# Substitutions in a minibinder against Csm2

The target is the type III-A CRISPR-associated protein Csm2 from Succinimonas amylolytica.

Target sequence: MVYQQNRGSGNGYNNNRSSGGGYSSNRNGGGNSAGVSDAGPAAPYRDLSEDNYVEIAEAAIDALGKHTDRRDNPNVLTTSKIRNILALNTEIYNDILNEPGEDLSDEFKGRINYLRVRIIYEAGREETVKFFVTESHLLEHIKHIQGKRSSYLLFSRYLEALVAFRKFKYKKDE

Starting binder sequence: NEEIKQYEKLLKFYKKEFKKIEEEIKEAEEADSDDEDEKEEIIAELKALRAQLKEMIEYVEKQLKKLKQ

Modelled complex:
Amino acid sequence: MVYQQNRGSGNGYNNNRSSGGGYSSNRNGGGNSAGVSDAGPAAPYRDLSEDNYVEIAEAAIDALGKHTDRRDNPNVLTTSKIRNILALNTEIYNDILNEPGEDLSDEFKGRINYLRVRIIYEAGREETVKFFVTESHLLEHIKHIQGKRSSYLLFSRYLEALVAFRKFKYKKDE
Amino acid sequence: NEEIKQYEKLLKFYKKEFKKIEEEIKEAEEADSDDEDEKEEIIAELKALRAQLKEMIEYVEKQLKKLKQ
Repeated sequence: MVYQQNRGSGNGYNNNRSSGGGYSSNRNGGGNSAGVSDAGPAAPYRDLSEDNYVEIAEAAIDALGKHTDRRDNPNVLTTSKIRNILALNTEIYNDILNEPGEDLSDEFKGRINYLRVRIIYEAGREETVKFFVTESHLLEHIKHIQGKRSSYLLFSRYLEALVAFRKFKYKKDE
Repeated sequence: NEEIKQYEKLLKFYKKEFKKIEEEIKEAEEADSDDEDEKEEIIAELKALRAQLKEMIEYVEKQLKKLKQ
């Protein structure tokens, strides 16, 4: 495991504000980020490329700061809230590096599909994770992998860039 | 064949993840909580995720049965 020890986000016991958790229905920003933000609609979707994924990650993380708590402080996830997503992605990434071939096997397609399921559940359990998933378009990007190794590797680097910018830009990453 | 091999690896992976979810449920059940309703919601959500993964396991088991006929 590459990230934090706080398993509480998987349990959700500090977090009864989840909305839409665990459902396979459309995930959205809830129209407005009621209760925690007046930020308006999520940033527009842009396809990832080798040339732009760092810029897109930075913009997504900047957009998270528009979601504020009742004191007008940024209400941004701690990376511990997505520990299980990060751990799962790291395991898939490391195994895919050992497997040549641009068309991913049924094994890896299934593992990526489970990663998608886990992202949906974590976003439904914690509102700041929902903001993160929505502003980063994580579910749209994972859908666009379409069973291609290069697309998955790019997705994984995008996810790591998001984590890096969150840690760089905002304090209190417990 | 290679397809059987890939589904066997996927099944092993799904079963490993299923065990992880069971540990998450156990930890949630054993945690001290000031709010029992919140605790029960967390456990119910984890059980829903576990149920979805069980369906994914059953699908792979069915595919393996077909392929090995």

Every structure and binding outcome here is predicted by computation rather than measured.

Trial 1. We begin with A48G, in the binder's second helix, where Ala48 has no consistent contact with the target. In the prediction, the substitution seems not to matter for binding. Gly48 gains a backbone hydrogen bond to the target's Tyr121, while the binder's Tyr7 loses contact with target Asp106, so gain and loss may cancel. The starting design remains the running best.

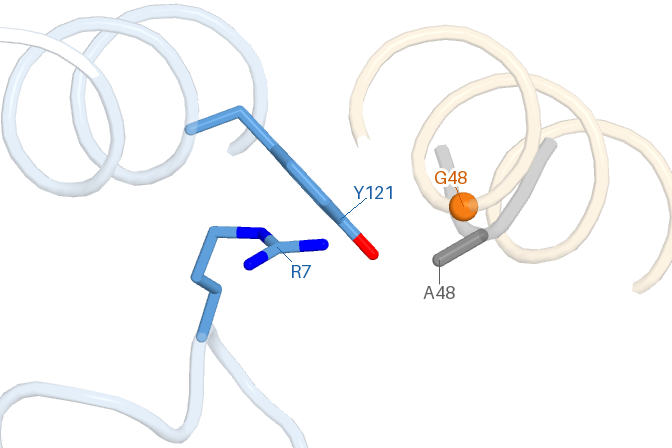
A48G near target Arg7 and Tyr121, with the old side chain in gray, the new one in orange and target residues in blue. The close-ups each come from a single predicted structure, whose polar contacts are dashed; the text goes by what most predictions agree on, which may be fewer bonds.

Trial 2. Next come F13W and E17Q, in the first helix. Phe13 lies against the target's Leu88, Arg111 and Tyr114, while Glu17 touches Tyr114 and sits near the like-charged Glu91. Upon these substitutions, the complex is predicted to form more readily. Trp13 keeps the packing and adds a hydrogen bond to Glu91, and Gln17 stays on Tyr114 without the negative charge. Offering that target carboxylate a donor and removing a repulsive neighbor could both help, though we cannot divide the credit. This becomes the running best.

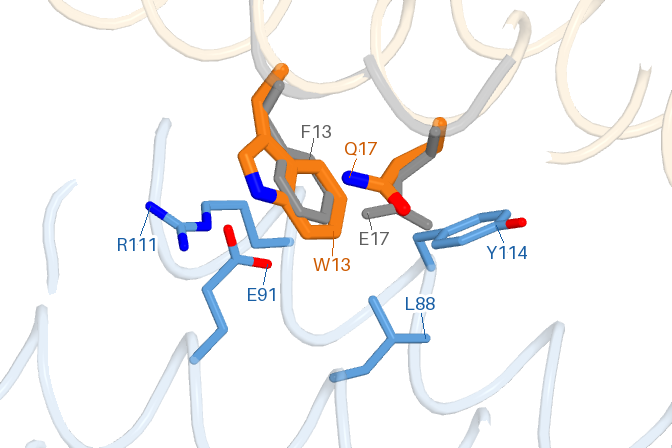
F13W and E17Q with target Leu88, Glu91, Arg111 and Tyr114.

Trial 3. Further along that helix we try I21F and E24Y. Ile21 only grazes the target's Tyr114 and Arg118, and Glu24 forms a salt bridge with Arg118. The pair appears highly detrimental to predicted binding. No reliable bound arrangement emerges, so we have no new contacts to read. Losing the charge pair or crowding the site with aromatic rings could be responsible. Neither substitution is kept.

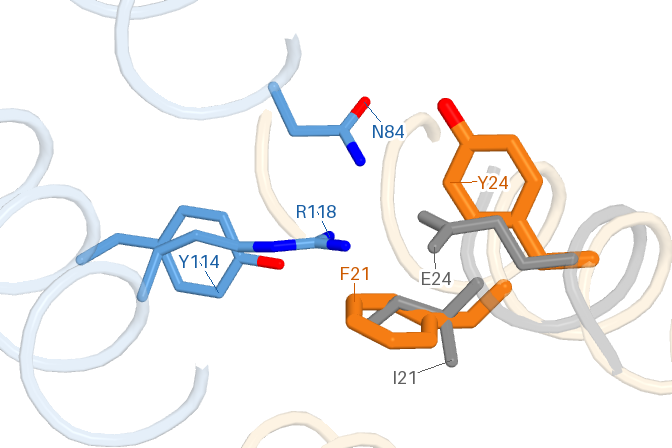
I21F and E24Y, laid onto the earlier design's pose, with target Asn84, Tyr114 and Arg118.

Trial 4. In the second helix we make I42L and E45Q. Ile42 brushes the target's Tyr121 and Arg125, and Glu45 rests against both. With these substitutions, the binder is expected to bind about as avidly as before. Leu42 now leans on Arg125, and Gln45 keeps the glutamate's contacts, suggesting that a charge is not essential here. The running best is unchanged.

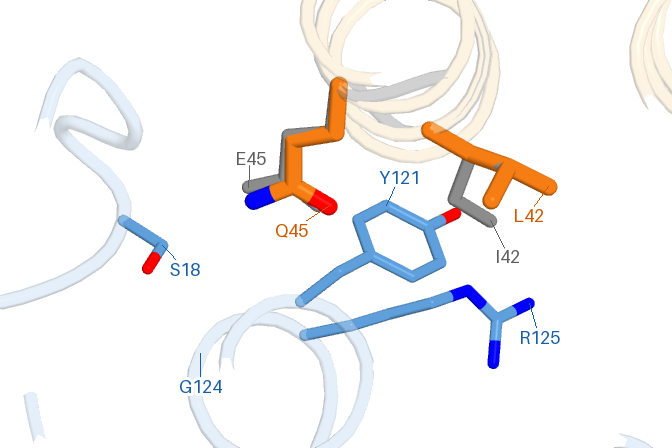
I42L and E45Q, with the old binder laid onto the new pose, near target Ser18, Tyr121, Gly124 and Arg125.

Trial 5. Back in the first helix, we make Q6S. Gln6 hydrogen-bonds to the target's Ser105 and lies against Ser105 and Glu107. Q6S renders the binder more potent at binding in the prediction. Ser6 makes its hydrogen bonds to the backbone of target Asp106 and Glu107 instead. A short hydroxyl side chain can probably reach these main-chain groups with less flexibility to give up than glutamine. Q6S joins F13W and E17Q in the running best.

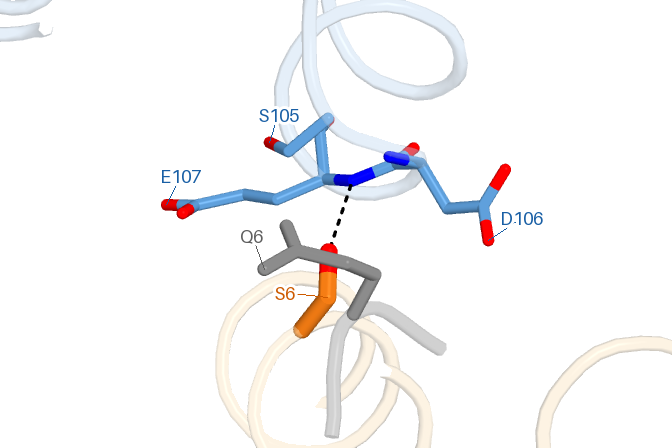
Q6S with target Ser105, Asp106 and Glu107.

Trial 6. E36L changes a second-helix glutamate that has no lasting contact with the target. The modelled binding seems indifferent to it. Leu36 finds no steady partner either, presumably because this position lies away from the interface. We keep Glu36.

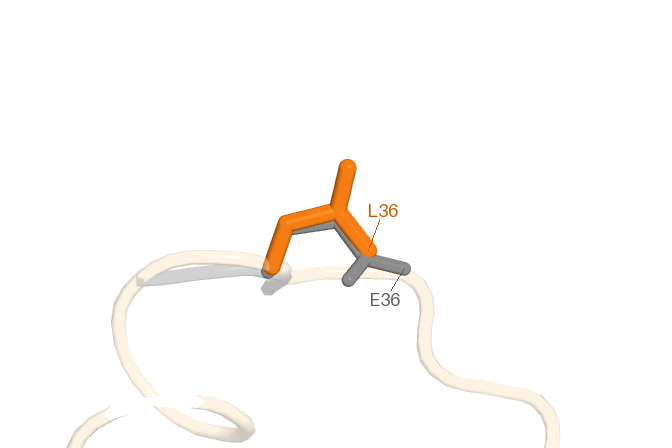
E36L, with the old binder laid onto the new pose and no target residue close enough to draw.

Trial 7. Now we combine W13F and L46M. Trp13 covers the target's Leu88, Arg111 and Tyr114 and hydrogen-bonds to Glu91, while Leu46, in the second helix, has no regular target contact. Upon these substitutions, the modelled complex forms far less readily. Phe13 retains the packing but cannot donate the hydrogen bond, and Met46 just reaches target Tyr121 and Arg125. The binder shifts, and its Lys16 loses a salt bridge to Glu91. Losing the hold on Glu91 is a plausible cause, but Met46 may contribute too. Both substitutions are dropped.

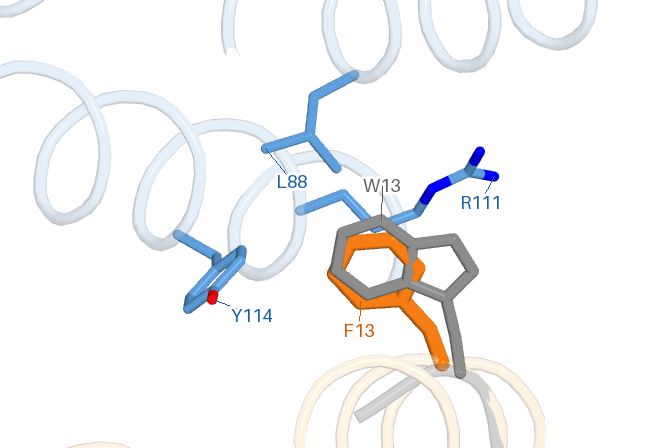
W13F, with the old binder laid onto the new pose, beside target Leu88, Arg111 and Tyr114.

Trial 8. K9R alters a first-helix lysine that rests on the target's Glu107. It appears inconsequential for predicted binding. Arg9 keeps that contact and adds a salt bridge to Glu107, while the binder's Glu45 comes off target Arg125. Water competes strongly for surface charges, which may be why the added bridge brings no net gain. Lys9 stays.

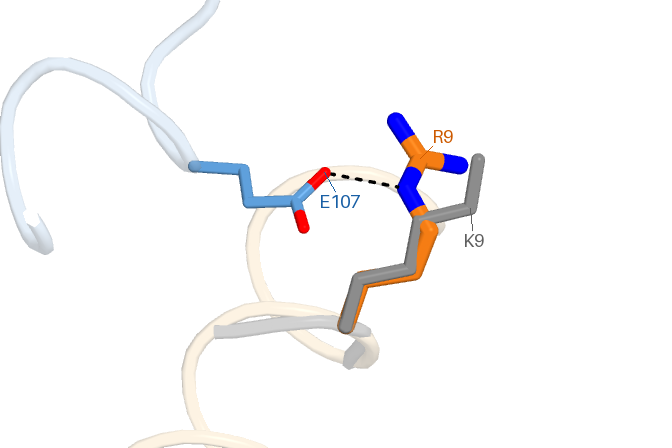
K9R with target Glu107.

Trial 9. E45D shortens the second-helix glutamate that lies against the target's Arg125. With E45D, the modelled binder may well bind just as before. Asp45 still meets Arg125. Together with the earlier glutamine, this suggests some freedom in both length and charge at this position. The running best keeps Glu45.

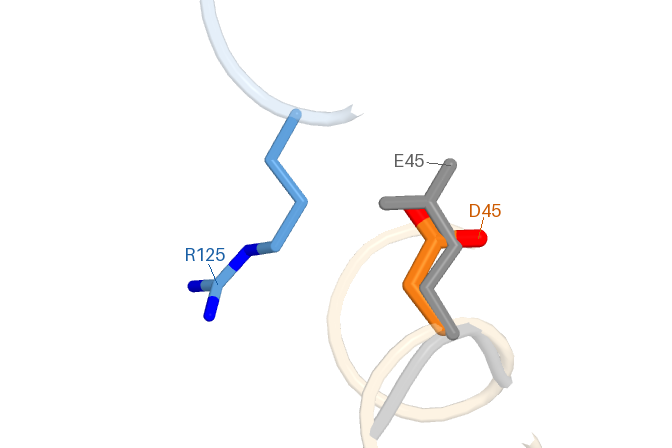
E45D, with the old binder laid onto the new pose, beside target Arg125.

Trial 10. Near the start of the first helix we try E3N. Glu3 sits close to the target's Asp106, another negative charge. E3N renders the binder neither more nor less potent in the prediction. Asn3 removes the like-charge pairing and makes only glancing contact with Asp106. The repulsion was probably mild at this end of the helix, and we keep Glu3.

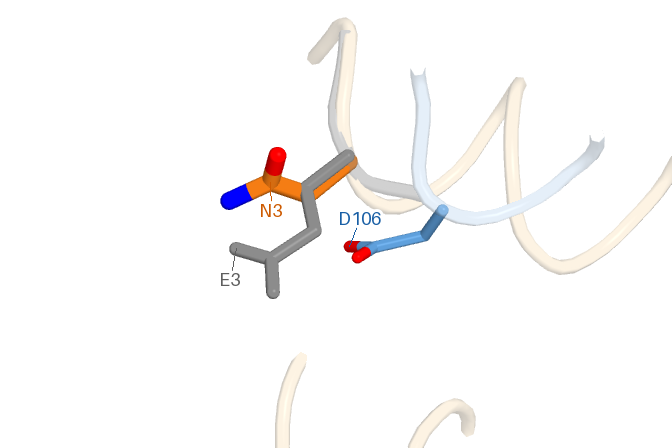
E3N, with the old binder laid onto the new pose, beside target Asp106.

Trial 11. S6E and L10T fall a turn apart in the first helix. Ser6 hydrogen-bonds to the backbone of target Asp106 and Glu107, and Leu10 nestles against Glu107 and Gly110. Together they seem to hurt predicted binding badly. Glu6 keeps the backbone bond to Glu107 but brings a like charge beside it. Thr10 hardly reaches Glu107 and leaves Gly110, and the binder's Tyr7 loses target Asp106. Repulsion and poorer packing are both plausible causes. Neither substitution is carried forward.

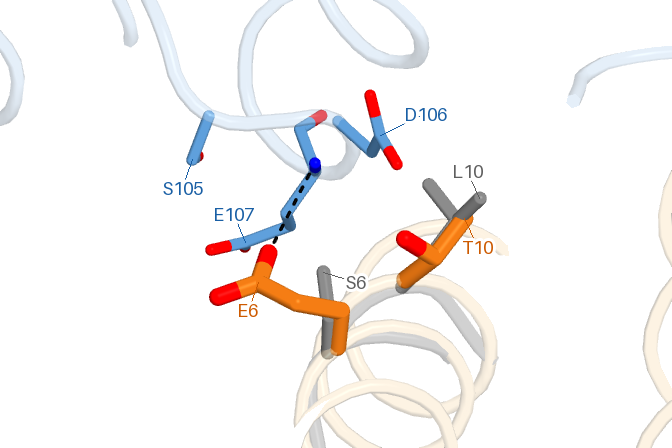
S6E and L10T, with the old binder laid onto the new pose, near target Ser105, Asp106 and Glu107.

Trial 12. Y7F removes the hydroxyl from a first-helix tyrosine that leans on the target's Asp106. Upon Y7F, the complex is predicted to form about as readily. Phe7 makes the same contact, so the hydroxyl seems dispensable. The running best retains Tyr7.

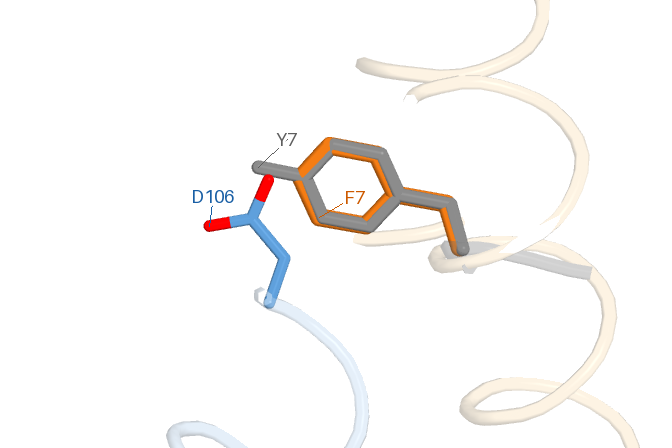
Y7F with target Asp106.

Trial 13. Here Y7F comes with L53V. Tyr7 touches the target's Asp106, and Leu53, in the second helix, sits against target Tyr114. The combination appears inconsequential for computed binding. Phe7 and Val53 preserve those contacts, although the binder's Glu45 loses target Arg125. Since Y7F alone made little difference, a smaller aliphatic side chain seems acceptable at position 53. Neither substitution is adopted.

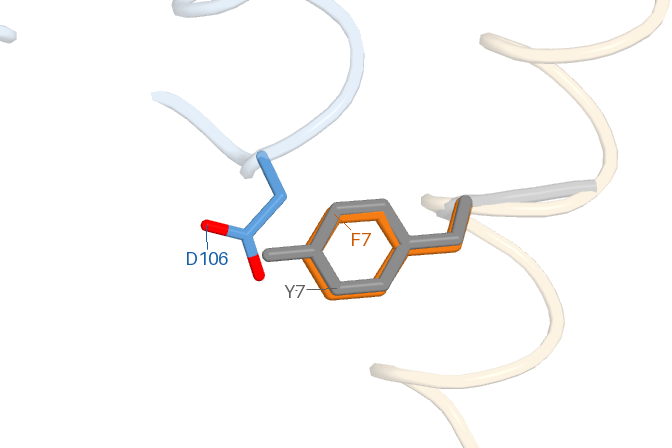
Y7F beside target Asp106.

Trial 14. L10S and L53P change a leucine in each helix. Leu10 contacts the target's Glu107 and Gly110, and Leu53 contacts its Tyr114. With this pair, the binder is predicted to bind far less avidly. Ser10 reaches only Glu107, and Pro53 still meets Tyr114. The binder moves, gaining contacts that include a salt bridge from its Lys9 to target Glu99, but Ser6 loses its hydrogen bonds to the target backbone. Serine probably fills too little space, and proline may distort the helix, so either could be responsible. Both leucines stay.

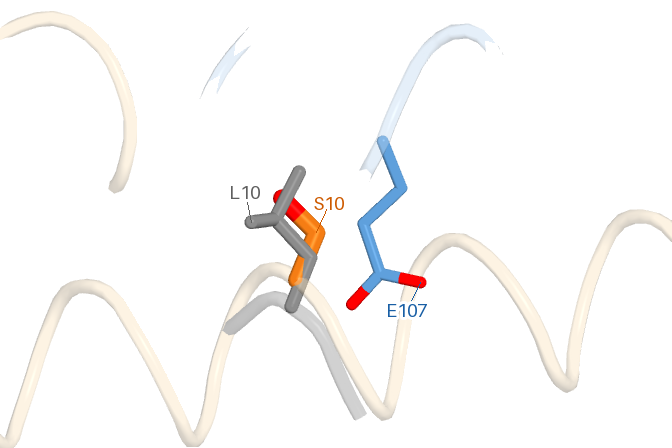
L10S, with the old binder laid onto the new pose, beside target Glu107.

Trial 15. E38P and L53F are both in the second helix. Glu38 has no stable target contact, and Leu53 rests on the target's Tyr114. The pair renders the binder much less potent in the prediction. Pro38 also lacks a partner, Phe53 stays on Tyr114, and the binder's Glu45 loses target Arg125. That contact also disappeared in trials with little effect, so the contacts do not explain this result. Proline might disturb the helix, or phenylalanine might be too bulky. The running best stands.

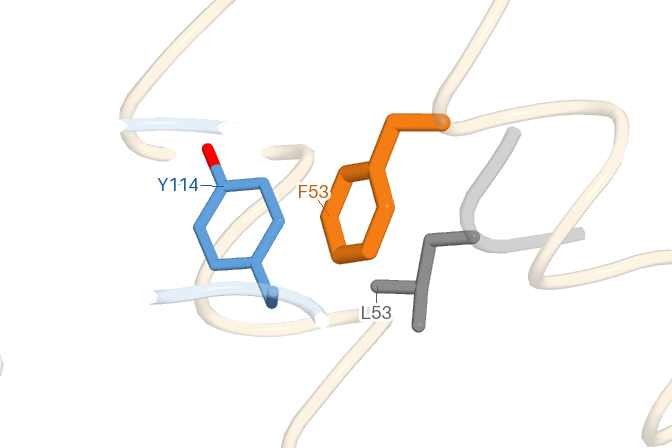
L53F with target Tyr114.

Trial 16. We make L10F and Q52M. Leu10 fits against the target's Glu107 and Gly110, and Gln52, in the second helix, lies on target Val117. These substitutions seem to hurt predicted binding severely. The variant has no dependable placement on the target. A phenyl ring may not fit where the helix approaches Gly110, but Met52 was never tried alone and could also be at fault. Neither is kept.

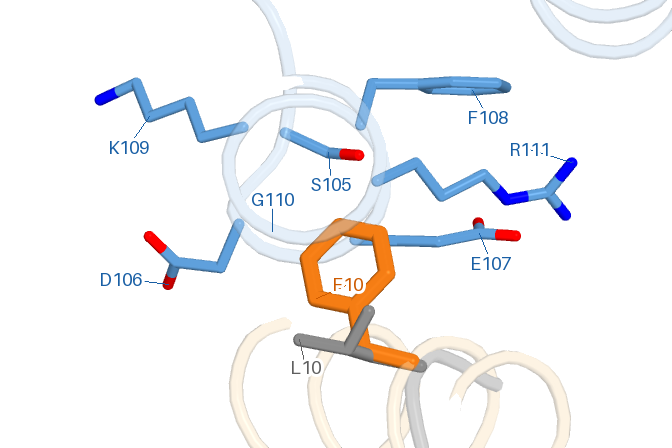
L10F, laid onto the earlier design's pose, with the target stretch from Ser105 to Arg111.

The best design overall is the one from trial 5, carrying Q6S, F13W and E17Q. It has a confidently modelled interface and is predicted to bind far better than the starting design.

Final binder sequence: NEEIKSYEKLLKWYKKQFKKIEEEIKEAEEADSDDEDEKEEIIAELKALRAQLKEMIEYVEKQLKKLKQ

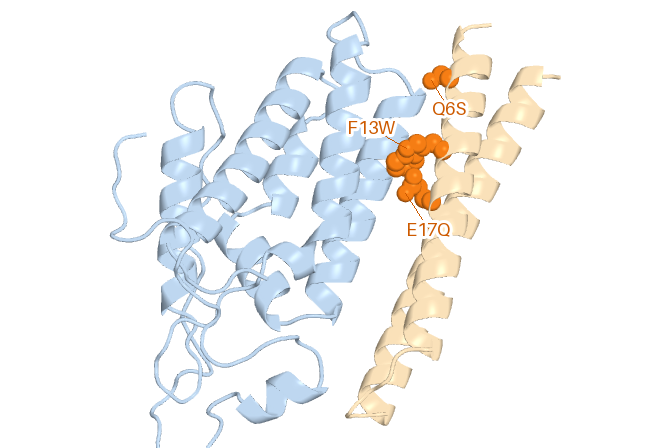
The whole final complex, with the target in pale blue, the binder in pale orange and side chains that differ from the start as orange spheres.

So what does this target want? The predictions favor a first helix with a small hydrogen-bonding residue, Ser6, against the backbone of target Asp106 and Glu107, and a medium-sized hydrophobe, Leu10, beside target Gly110. They favor a large aromatic donor, Trp13, over the target's Leu88, Arg111 and Tyr114, within reach of Glu91, together with a neutral Gln17 nearby.

Other binder residues complete the modelled interface, though they were not tested individually. Tyr14 hydrogen-bonds to the target's Gly110 backbone, Lys16 pairs with its Glu91, and Glu24 with its Arg118. In the second helix, Leu49, Gln52 and Met56 cover the target surface around Tyr114, Val117 and Tyr121. Binder position 53, also on Tyr114, suits leucine or valine, and positions 3, 7, 9, 36, 42, 45 and 48 tolerate the substitutions tried.

The predictions argue against shrinking or enlarging the binder's Leu10, placing an acid at position 6, putting aromatics at 21 and 24, introducing proline into the second helix, or using phenylalanine at 53. They also disfavor giving up Trp13 alongside L46M. Each of these warnings comes from paired substitutions, so it marks a risk without isolating the cause.